Mutating a minibinder against a Capnocytophaga LytTR family regulator

The target was a LytTR family transcriptional regulator from Capnocytophaga.

Target sequence: MGACKEQWAAFVWAYAQNYHAQQQGFERLSIRTAEGIELIPLASILYLQSDKGYTTFCLESRETILISKVLKVYEALLPASQFIRCHQSYLVNARYVRKYYKEGILELTTGEHIPVAERRRELVQQWLMKSE

Starting binder sequence: SRPPFKSAEEALAAAIEFIPELLARNPGITPEEIARAVQREYPEAPEYFLRDMAGDGDWEDEDDD

Modelled complex:
């Protein structure tokens, strides 16, 4: 009945929907928008970027999708085997990482440079070696 | 009843991990039915969820320069 129950129910719905689709071989993220439901193939997502309560999906096509949900929501919905929270502001698809510089920079296949938080540098390196 | 959770993160993880179990045991279950079942099994999860979304605790002291 309260706002926290509504937010929880919406999150559980989103999690169940995305998990179910993945089990049926559809690797996509379902997002509820004002116009309906948007389906974003996981392979099309280059990285997500956080800014003040908004999340921008940056697609490999260079298109962007802006959503008024915090990055932590998508960190929970997206498969941890494919996406890593390397920085407070970034969630990156390992598929598109070309090079990791020890100074804390991920270079993507499309040329973008994504910062890696200092505390996450070893974790990110190990995660990238494992996801090969 | 189960023992109390040590943290909001642990409580949310337990509630979320229940979802694959429901899907495996109940062919054809809908996301709406799952949400109701999770709410019944983990009635305290909404409060943990709200607290967790209000804070990004893993990153509050992050050095990201």
């Amino acid at each position: 009945m309260g706002a926290c129950k509504e937010q929880w129910a919406a999150f559980v719905w989103a999690y169940a929907q995305n998990y179910h689709a993945q089990q049926q071989g559809f690797e996509r993220l379902s997002i509820r928008t004002a116009e309906g439901i948007e389906l974003i193939p996981l392979a099309s997502i280059l990285y997500l970027q956080s800014d003040k309560g908004y999340t921008t999906f940056c697609l490999e096509s260079r298109e962007t999708i802006l959503i008024s949900k915090v990055l932590k929501v998508y960190e929970a919905l997206l498969p941890a085997s494919q996406f890593i929270r390397c920085h407070q502001s970034y969630l990156v698809n390992a598929r598109y990482v070309r090079k990791y510089y020890k100074e804390g920079i991920l270079e993507l296949t499309t040329g973008e440079h994504i910062p890696v938080a200092e505390r996450r540098r070893e974790l990110v390196q190990q995660w990238l070696m494992k996801s090969e | 009843s189960r023992p109390p959770f040590k943290s909001a993160e642990e409580a949310l993880a337990a509630a979320i991990e229940f979802i694959p179990e429901l899907l495996a045991r109940n062919p054809g279950i809908t996301p709406e039915e799952i949400a109701r079942a999770v709410q019944r099994e983990y009635p305290e999860a909404p409060e943990y969820f709200l607290r967790d979304m209000a804070g990004d605790g893993d990153w509050e002291d992050e050095d990201d320069d």

All structures and mutational effects described here came from computational assessment of the interface, and none was measured in an experiment.

1. The mutation F49V, in the binder's third helix, ranked worse than the starting design. F49 had rested against Q7, W8 and F11 of the target, and with valine there the binder could not be placed reliably. Valine is hydrophobic, but it is probably too short to stand in for a ring lying against aromatic neighbours. The starting design remained the running best.

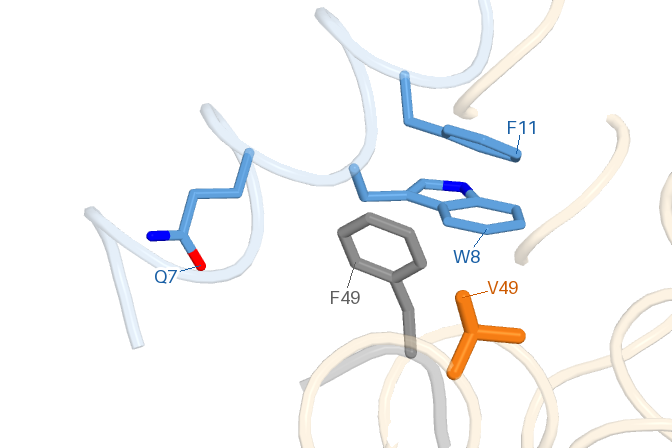
F49V beside target Q7, W8 and F11, with the old side chain in gray, the new one in orange and target residues in blue. Each close-up shows one of several predicted models, with close polar atoms joined by dashes; the description keeps to bonds found in a majority of the models.

2. Together, I16K, G55N and W59F left predicted affinity about the same. In the first helix, K16 kept the isoleucine's contact with target Y15 but lost F11. G55 had only grazed target K72, and N55 found no lasting partner. In the binder's tail, F59 still lay against target R85, H87, Q88 and R120, giving up A117. A smaller ring may be adequate there, although new contacts from binder D52, M53 and D56 around target V70 and K72 could have masked a cost. The mutations were not kept.

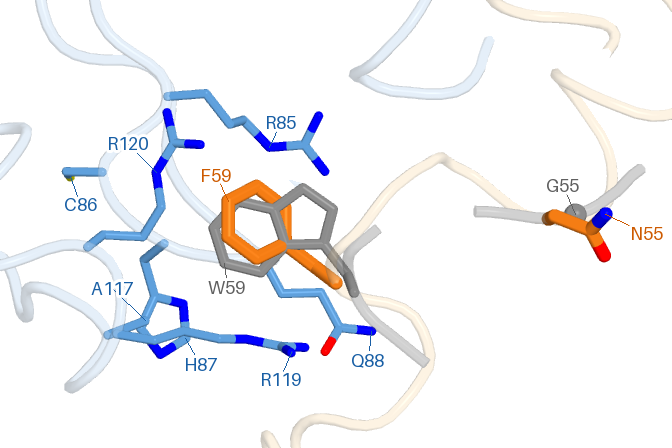
W59F and G55N, with target R85, C86, H87, Q88, A117, R119 and R120.

3. The mutant combining E32A, A45L and F49L was strongly disfavored by the calculation and was dropped. Binder E32 had hydrogen-bonded to target W13, while A45 and F49 had both touched target W8. Alanine cannot make that side-chain bond, and the leucines would reshape the surface facing W8. No trustworthy model of the complex emerged, however, and the loss could not be divided among the mutations.

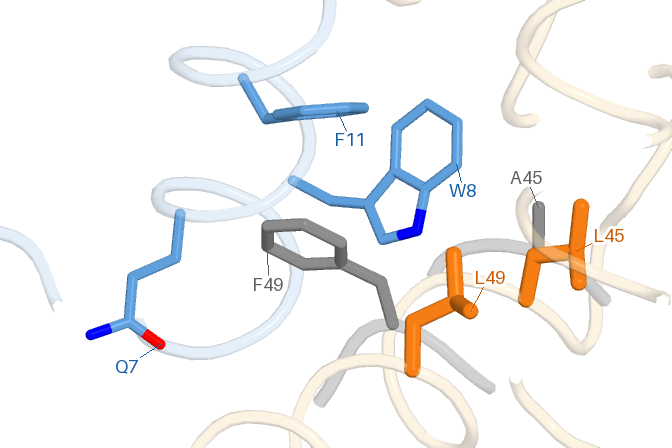
F49L and A45L near target Q7, W8 and F11.

4. With I16L, P20Y and L23R, all in the first helix, predicted affinity decreased sharply. The original residues had covered an aromatic strip of the target, with I16 against F11 and Y15, and P20 and L23 against Y19. A bulky tyrosine and a charged arginine may have fitted this strip poorly, but the mutant's placement was too uncertain to tell. The starting design stayed in place.

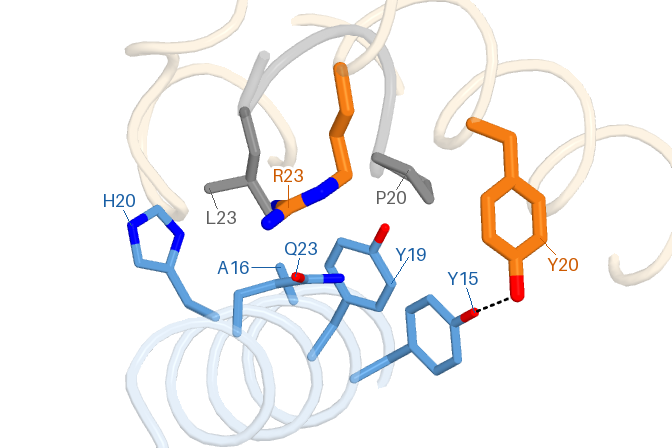
L23R and P20Y, with target Y15, A16, Y19, H20 and Q23.

5. P20D on its own ranked better and became the running best. The proline had leaned on target Y19, whereas the aspartate lay against target Y15 and hydrogen-bonded to it. Binder I19 also reached target W8, and the backbone of binder I29 bonded to target H20. A carboxylate is a good partner for a tyrosine hydroxyl, which plausibly contributed to the gain. Removing a proline from a helix may also have helped, though doing so had not been enough in mutant 4.

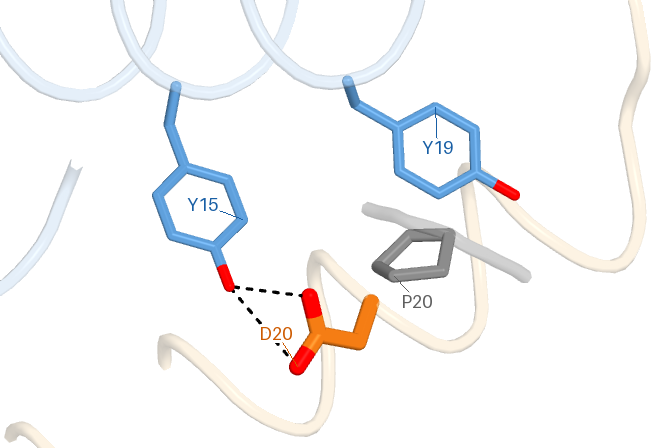
P20D beside target Y15 and Y19.

6. Adding I16K, A35E and M53V increased predicted affinity, and all three were carried forward. K16 preserved the contacts with target F11 and Y15 and added a hydrogen bond to the backbone of target A76. Lysine can do both jobs because its long hydrocarbon stem ends in an amino group. A35 had scarcely reached target V12, while E35 settled against target A9. V53 retained the methionine's contacts with target V70 and K72 and added Q7. No single mutation could be credited, particularly as I16K had also been part of the neutral mutant 2.

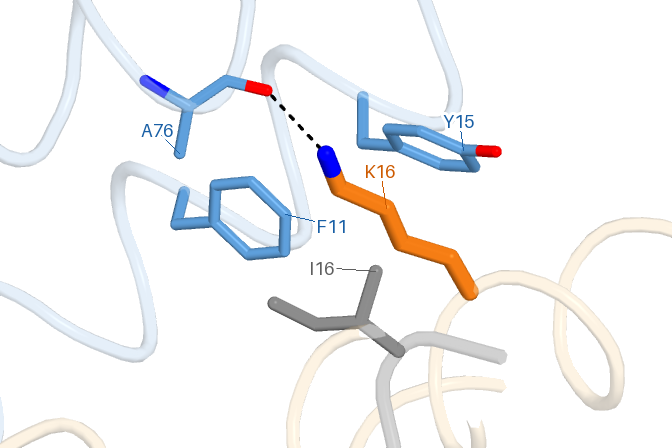
I16K with target F11, Y15 and A76.

7. I34L, in the second helix, ranked far worse than the running best and was discarded. Both isomers touched target V12, so the local contact did not explain the size of the drop. Elsewhere, binder L12 moved from target F11 to W8, D20 lost target Y19, and V53 lost target K72. Moving the side-chain branch may have altered how the binder's helices sat together, a reminder that similar chemistry does not guarantee a similar fit.

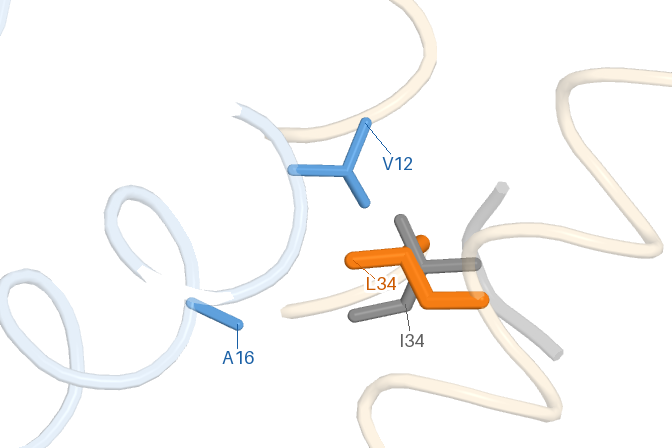
I34L next to target V12 and A16.

8. E35Q made no appreciable difference to the ranking and was not adopted. The glutamate had rested on target A9, while the glutamine hydrogen-bonded to that residue's backbone and lay against target V12 and W13. Binder L50 gained target Q7, but V53 lost target V70 and D56 lost its salt bridge to target R85. These changes may have offset one another, and a negative charge at position 35 appeared dispensable.

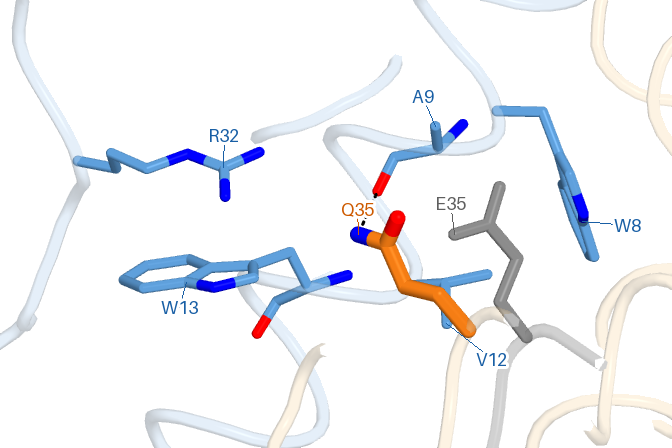
E35Q among target W8, A9, V12, W13 and R32.

9. The combination of P31A, R40E and P46M was favored by the calculation and became the running best. A31 touched target W13 and M46 touched target W8, just as the prolines had, while position 40 had no consistent target contact before or after. The only addition was packing between binder D52 and target K72, so the contacts explained little. Both prolines had been in helices, and replacing them may have eased the backbone geometry, but none of these mutations was tested alone.

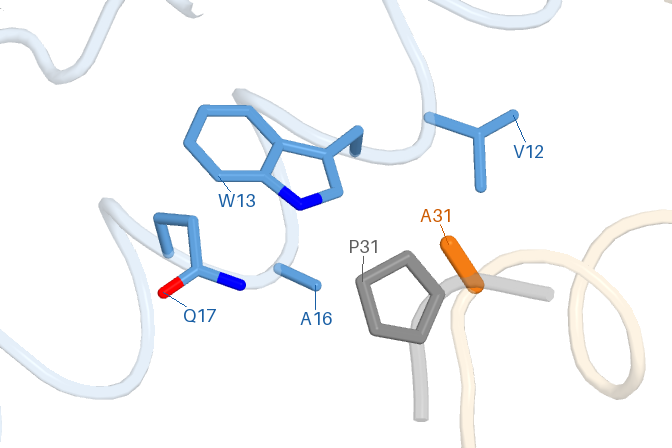
P31A with target V12, W13, A16 and Q17.

10. After E9K, a charge reversal in the first helix, predicted affinity was essentially unchanged. Neither side chain engaged the target steadily, which probably explained the tolerance. The salt bridge between binder D52 and target K72 disappeared without an evident penalty, suggesting that it was not decisive by itself. The running best kept E9.

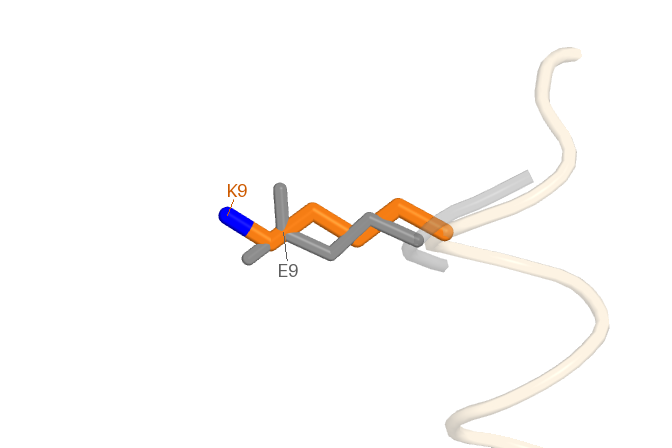
E9K on the binder, with no target residue near enough to draw.

11. F49L, this time alone, caused a large decrease in predicted affinity and was rejected. The phenylalanine had spanned target Q7, W8, F11 and V73, but leucine reached only W8 and F11. Although binder L50 picked up target W8, V53 lost target Q7, D52 no longer lay against target K72, and D56 lost its hydrogen bond to the K72 backbone. The broad, flat ring seemed to bridge separate helices of the target and to seat the neighbouring binder residues as well.

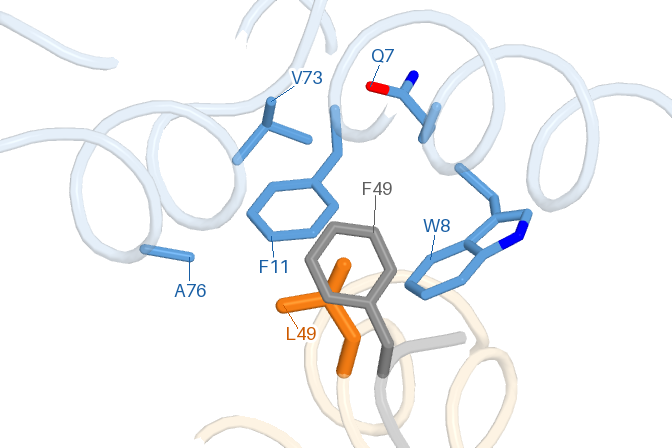
F49L among target Q7, W8, F11, V73 and A76.

12. D56Y, in the loop after the third helix, ranked worse, so the aspartate stayed. D56 had touched target K72, hydrogen-bonded to its backbone and formed a salt bridge with target R85, whereas tyrosine made no persistent contact. The mutation did remove a negative charge from the vicinity of target E75, but any relief from repulsion was apparently outweighed by the lost polar interactions.

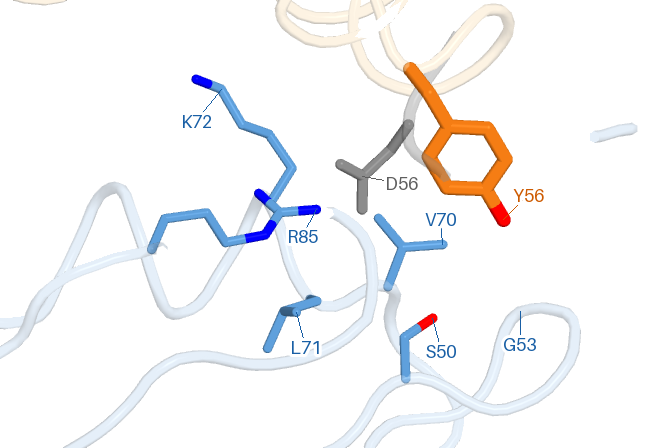
D56Y with target S50, G53, V70, L71, K72 and R85.

13. The mutant carrying I19M, D52A and E62D was disfavored and set aside. M19 kept target Y15 and extended to V12. A52 still touched target K72 but could not form a salt bridge, and D62, one methylene shorter than glutamate, no longer paired with target R119. Packing shifted too: binder L23 gained target Y15, while K16, F49 and V53 lost target F11, V73 and Q7, respectively. Either the missing charge pairs or this rearrangement could have accounted for the decline.

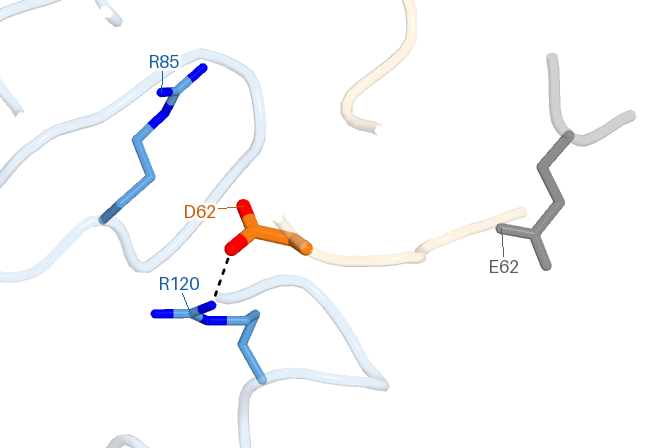
E62D near target R85 and R120, with the old binder laid onto the new pose.

14. A24G, F49N and L50F together ranked far worse, leaving the running best as it was. Binder A24 had only brushed target Y19, L50 had touched target C4, and F49 had filled the site by target W8 and F11. The mutant had no dependable binding geometry. Given the earlier results at position 49, a small polar asparagine was a likely culprit, though glycine could also have loosened the first helix.

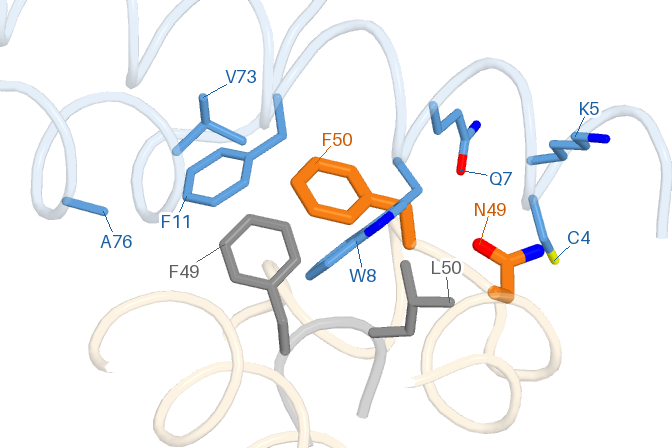
L50F and F49N, with target C4, K5, Q7, W8, F11, V73 and A76.

15. E21Q was neither favored nor disfavored, and it was not retained. This first-helix position made no stable contact with the target as either the acid or the amide, and the rest of the interface was undisturbed. Like binder position 9, it seemed to be a place where charge mattered little.

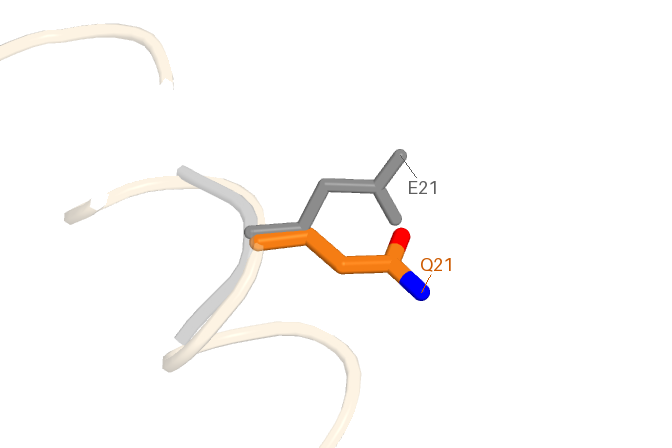
E21Q on the binder, with no target residue within drawing distance.

16. When E35Q, L50F and E62G were combined, predicted affinity decreased, and none was kept. Q35 held on to target A9 but lost V12, F50 added target W8 to the existing C4 contact, and G62 gave up the salt bridge to target R119. Binder D52 also came away from target K72, and D56 lost its bond to the K72 backbone. Since E35Q had been neutral in an earlier background, the extra bulk at position 50 or the missing acid at position 62 was the likelier cause.

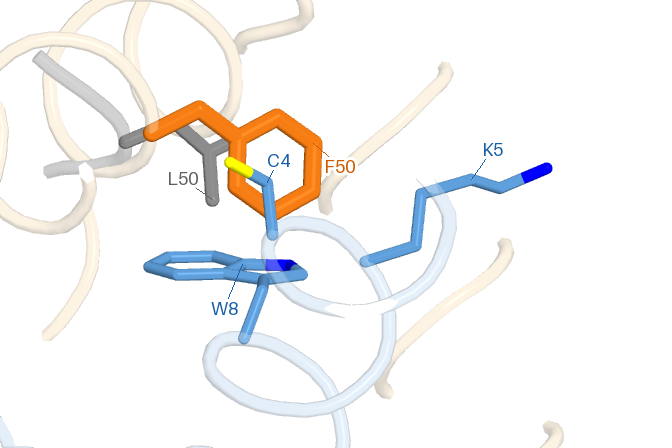
L50F beside target C4, K5 and W8.

17. The first-helix mutations K16D, D20F and L23F were heavily disfavored as a set and went no further. They removed the lysine that had bonded to the backbone of target A76, the aspartate that had bonded to target Y15, and the leucine that had rested on target A16 and Y19. The new contacts could not be modelled with confidence. Aspartate lacks lysine's reach and donor group, and phenylalanine cannot replace a carboxylate's hydrogen bond, so several losses may have added up.

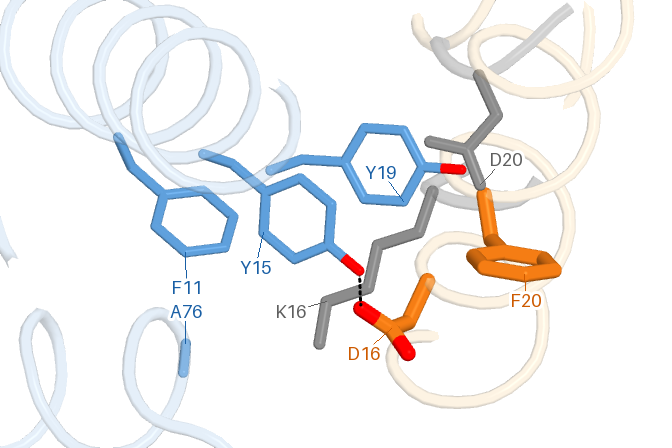
K16D and D20F, with target F11, Y15, Y19 and A76.

18. With A31R, E35Q and F49I, the design ranked far below the running best and was discarded. Binder A31 had sat against target W13 and E35 against target A9 and V12, but no convincing arrangement was found for the mutant. Arginine may have crowded W13. The simpler inference was that isoleucine, like valine and leucine, could not reproduce the fit of the F49 ring between target W8, F11 and V73.

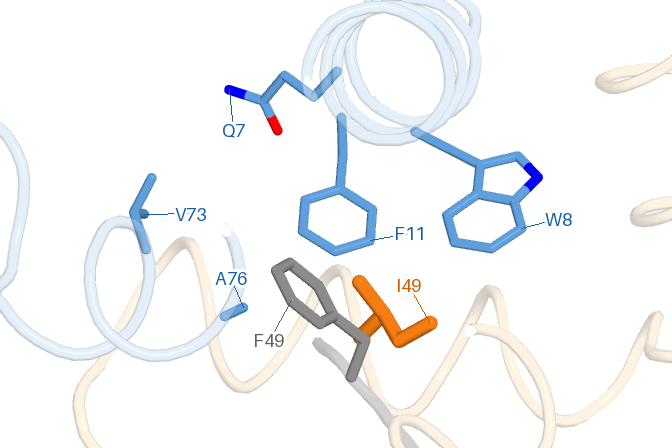
F49I among target Q7, W8, F11, V73 and A76.

19. A45G, F49L and D56N produced a steep decrease in predicted affinity and were not carried forward. Position 45 only skimmed target W8 as either residue. L49 retained just Q7 of the phenylalanine's target partners, and N56 exchanged the aspartate's bonds to target K72 and R85 for a glancing contact with Q88. The whole binder shifted, gaining some first-helix contacts while L23 lost target A16 and I34 lost target V12. This agreed with the single mutations at positions 49 and 56, each of which had already been costly.

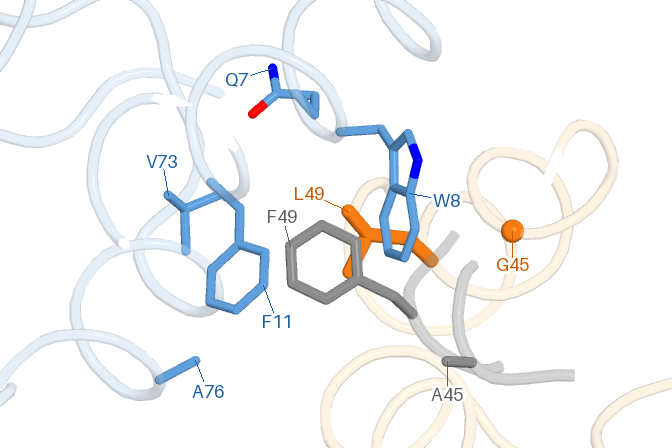
F49L and A45G, with target Q7, W8, F11, V73 and A76.

The best design overall was mutant 9, which ranked far better than the start and had a confidently predicted interface. It carried P20D from mutant 5, then I16K, A35E and M53V from mutant 6, and its own P31A, R40E and P46M.

Final binder sequence: SRPPFKSAEEALAAAKEFIDELLARNPGITAEEIERAVQEEYPEAMEYFLRDVAGDGDWEDEDDD

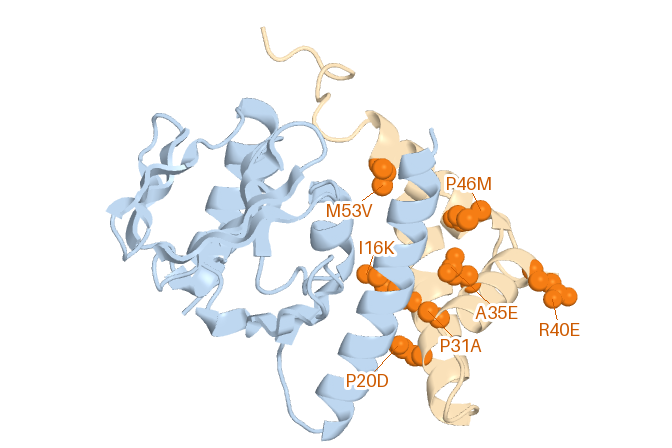
The whole final complex, with the target in pale blue, the binder in pale orange and the side chains that differ from the start as orange spheres.

The predictions favored a binder that covered the target's aromatic-rich first helix with closely fitting side chains. The clearest preferences were phenylalanine at binder position 49, against target Q7, W8, F11 and V73, and isoleucine at position 34, against target V12. Around them, binder V38 and M46 covered target W8, L12 met target F11, I19 met target Y15, L23 met target A16 and Y19, and A31 met target W13. Binder V53 supplied a compact hydrophobic group by target Q7, V70 and K72.

Beside this packing, the calculation favored specific polar partners: aspartate at binder position 20 for target Y15, and aspartate at position 56 for target R85 and the K72 backbone. Lysine at position 16, acids at positions 52 and 62 facing target K72 and R119, and replacement of the prolines at positions 31 and 46 were supported only by combined mutants. Binder W59 occupied the patch around target H87 and R120, where phenylalanine also appeared tolerable.

The changes to avoid, by these predictions, were smaller nonaromatic residues at binder position 49, leucine at position 34, tyrosine in place of D56, and simultaneous remodelling of positions 16, 20 and 23. The charge changes tried singly at positions 9, 21 and 35 made little difference to predicted affinity.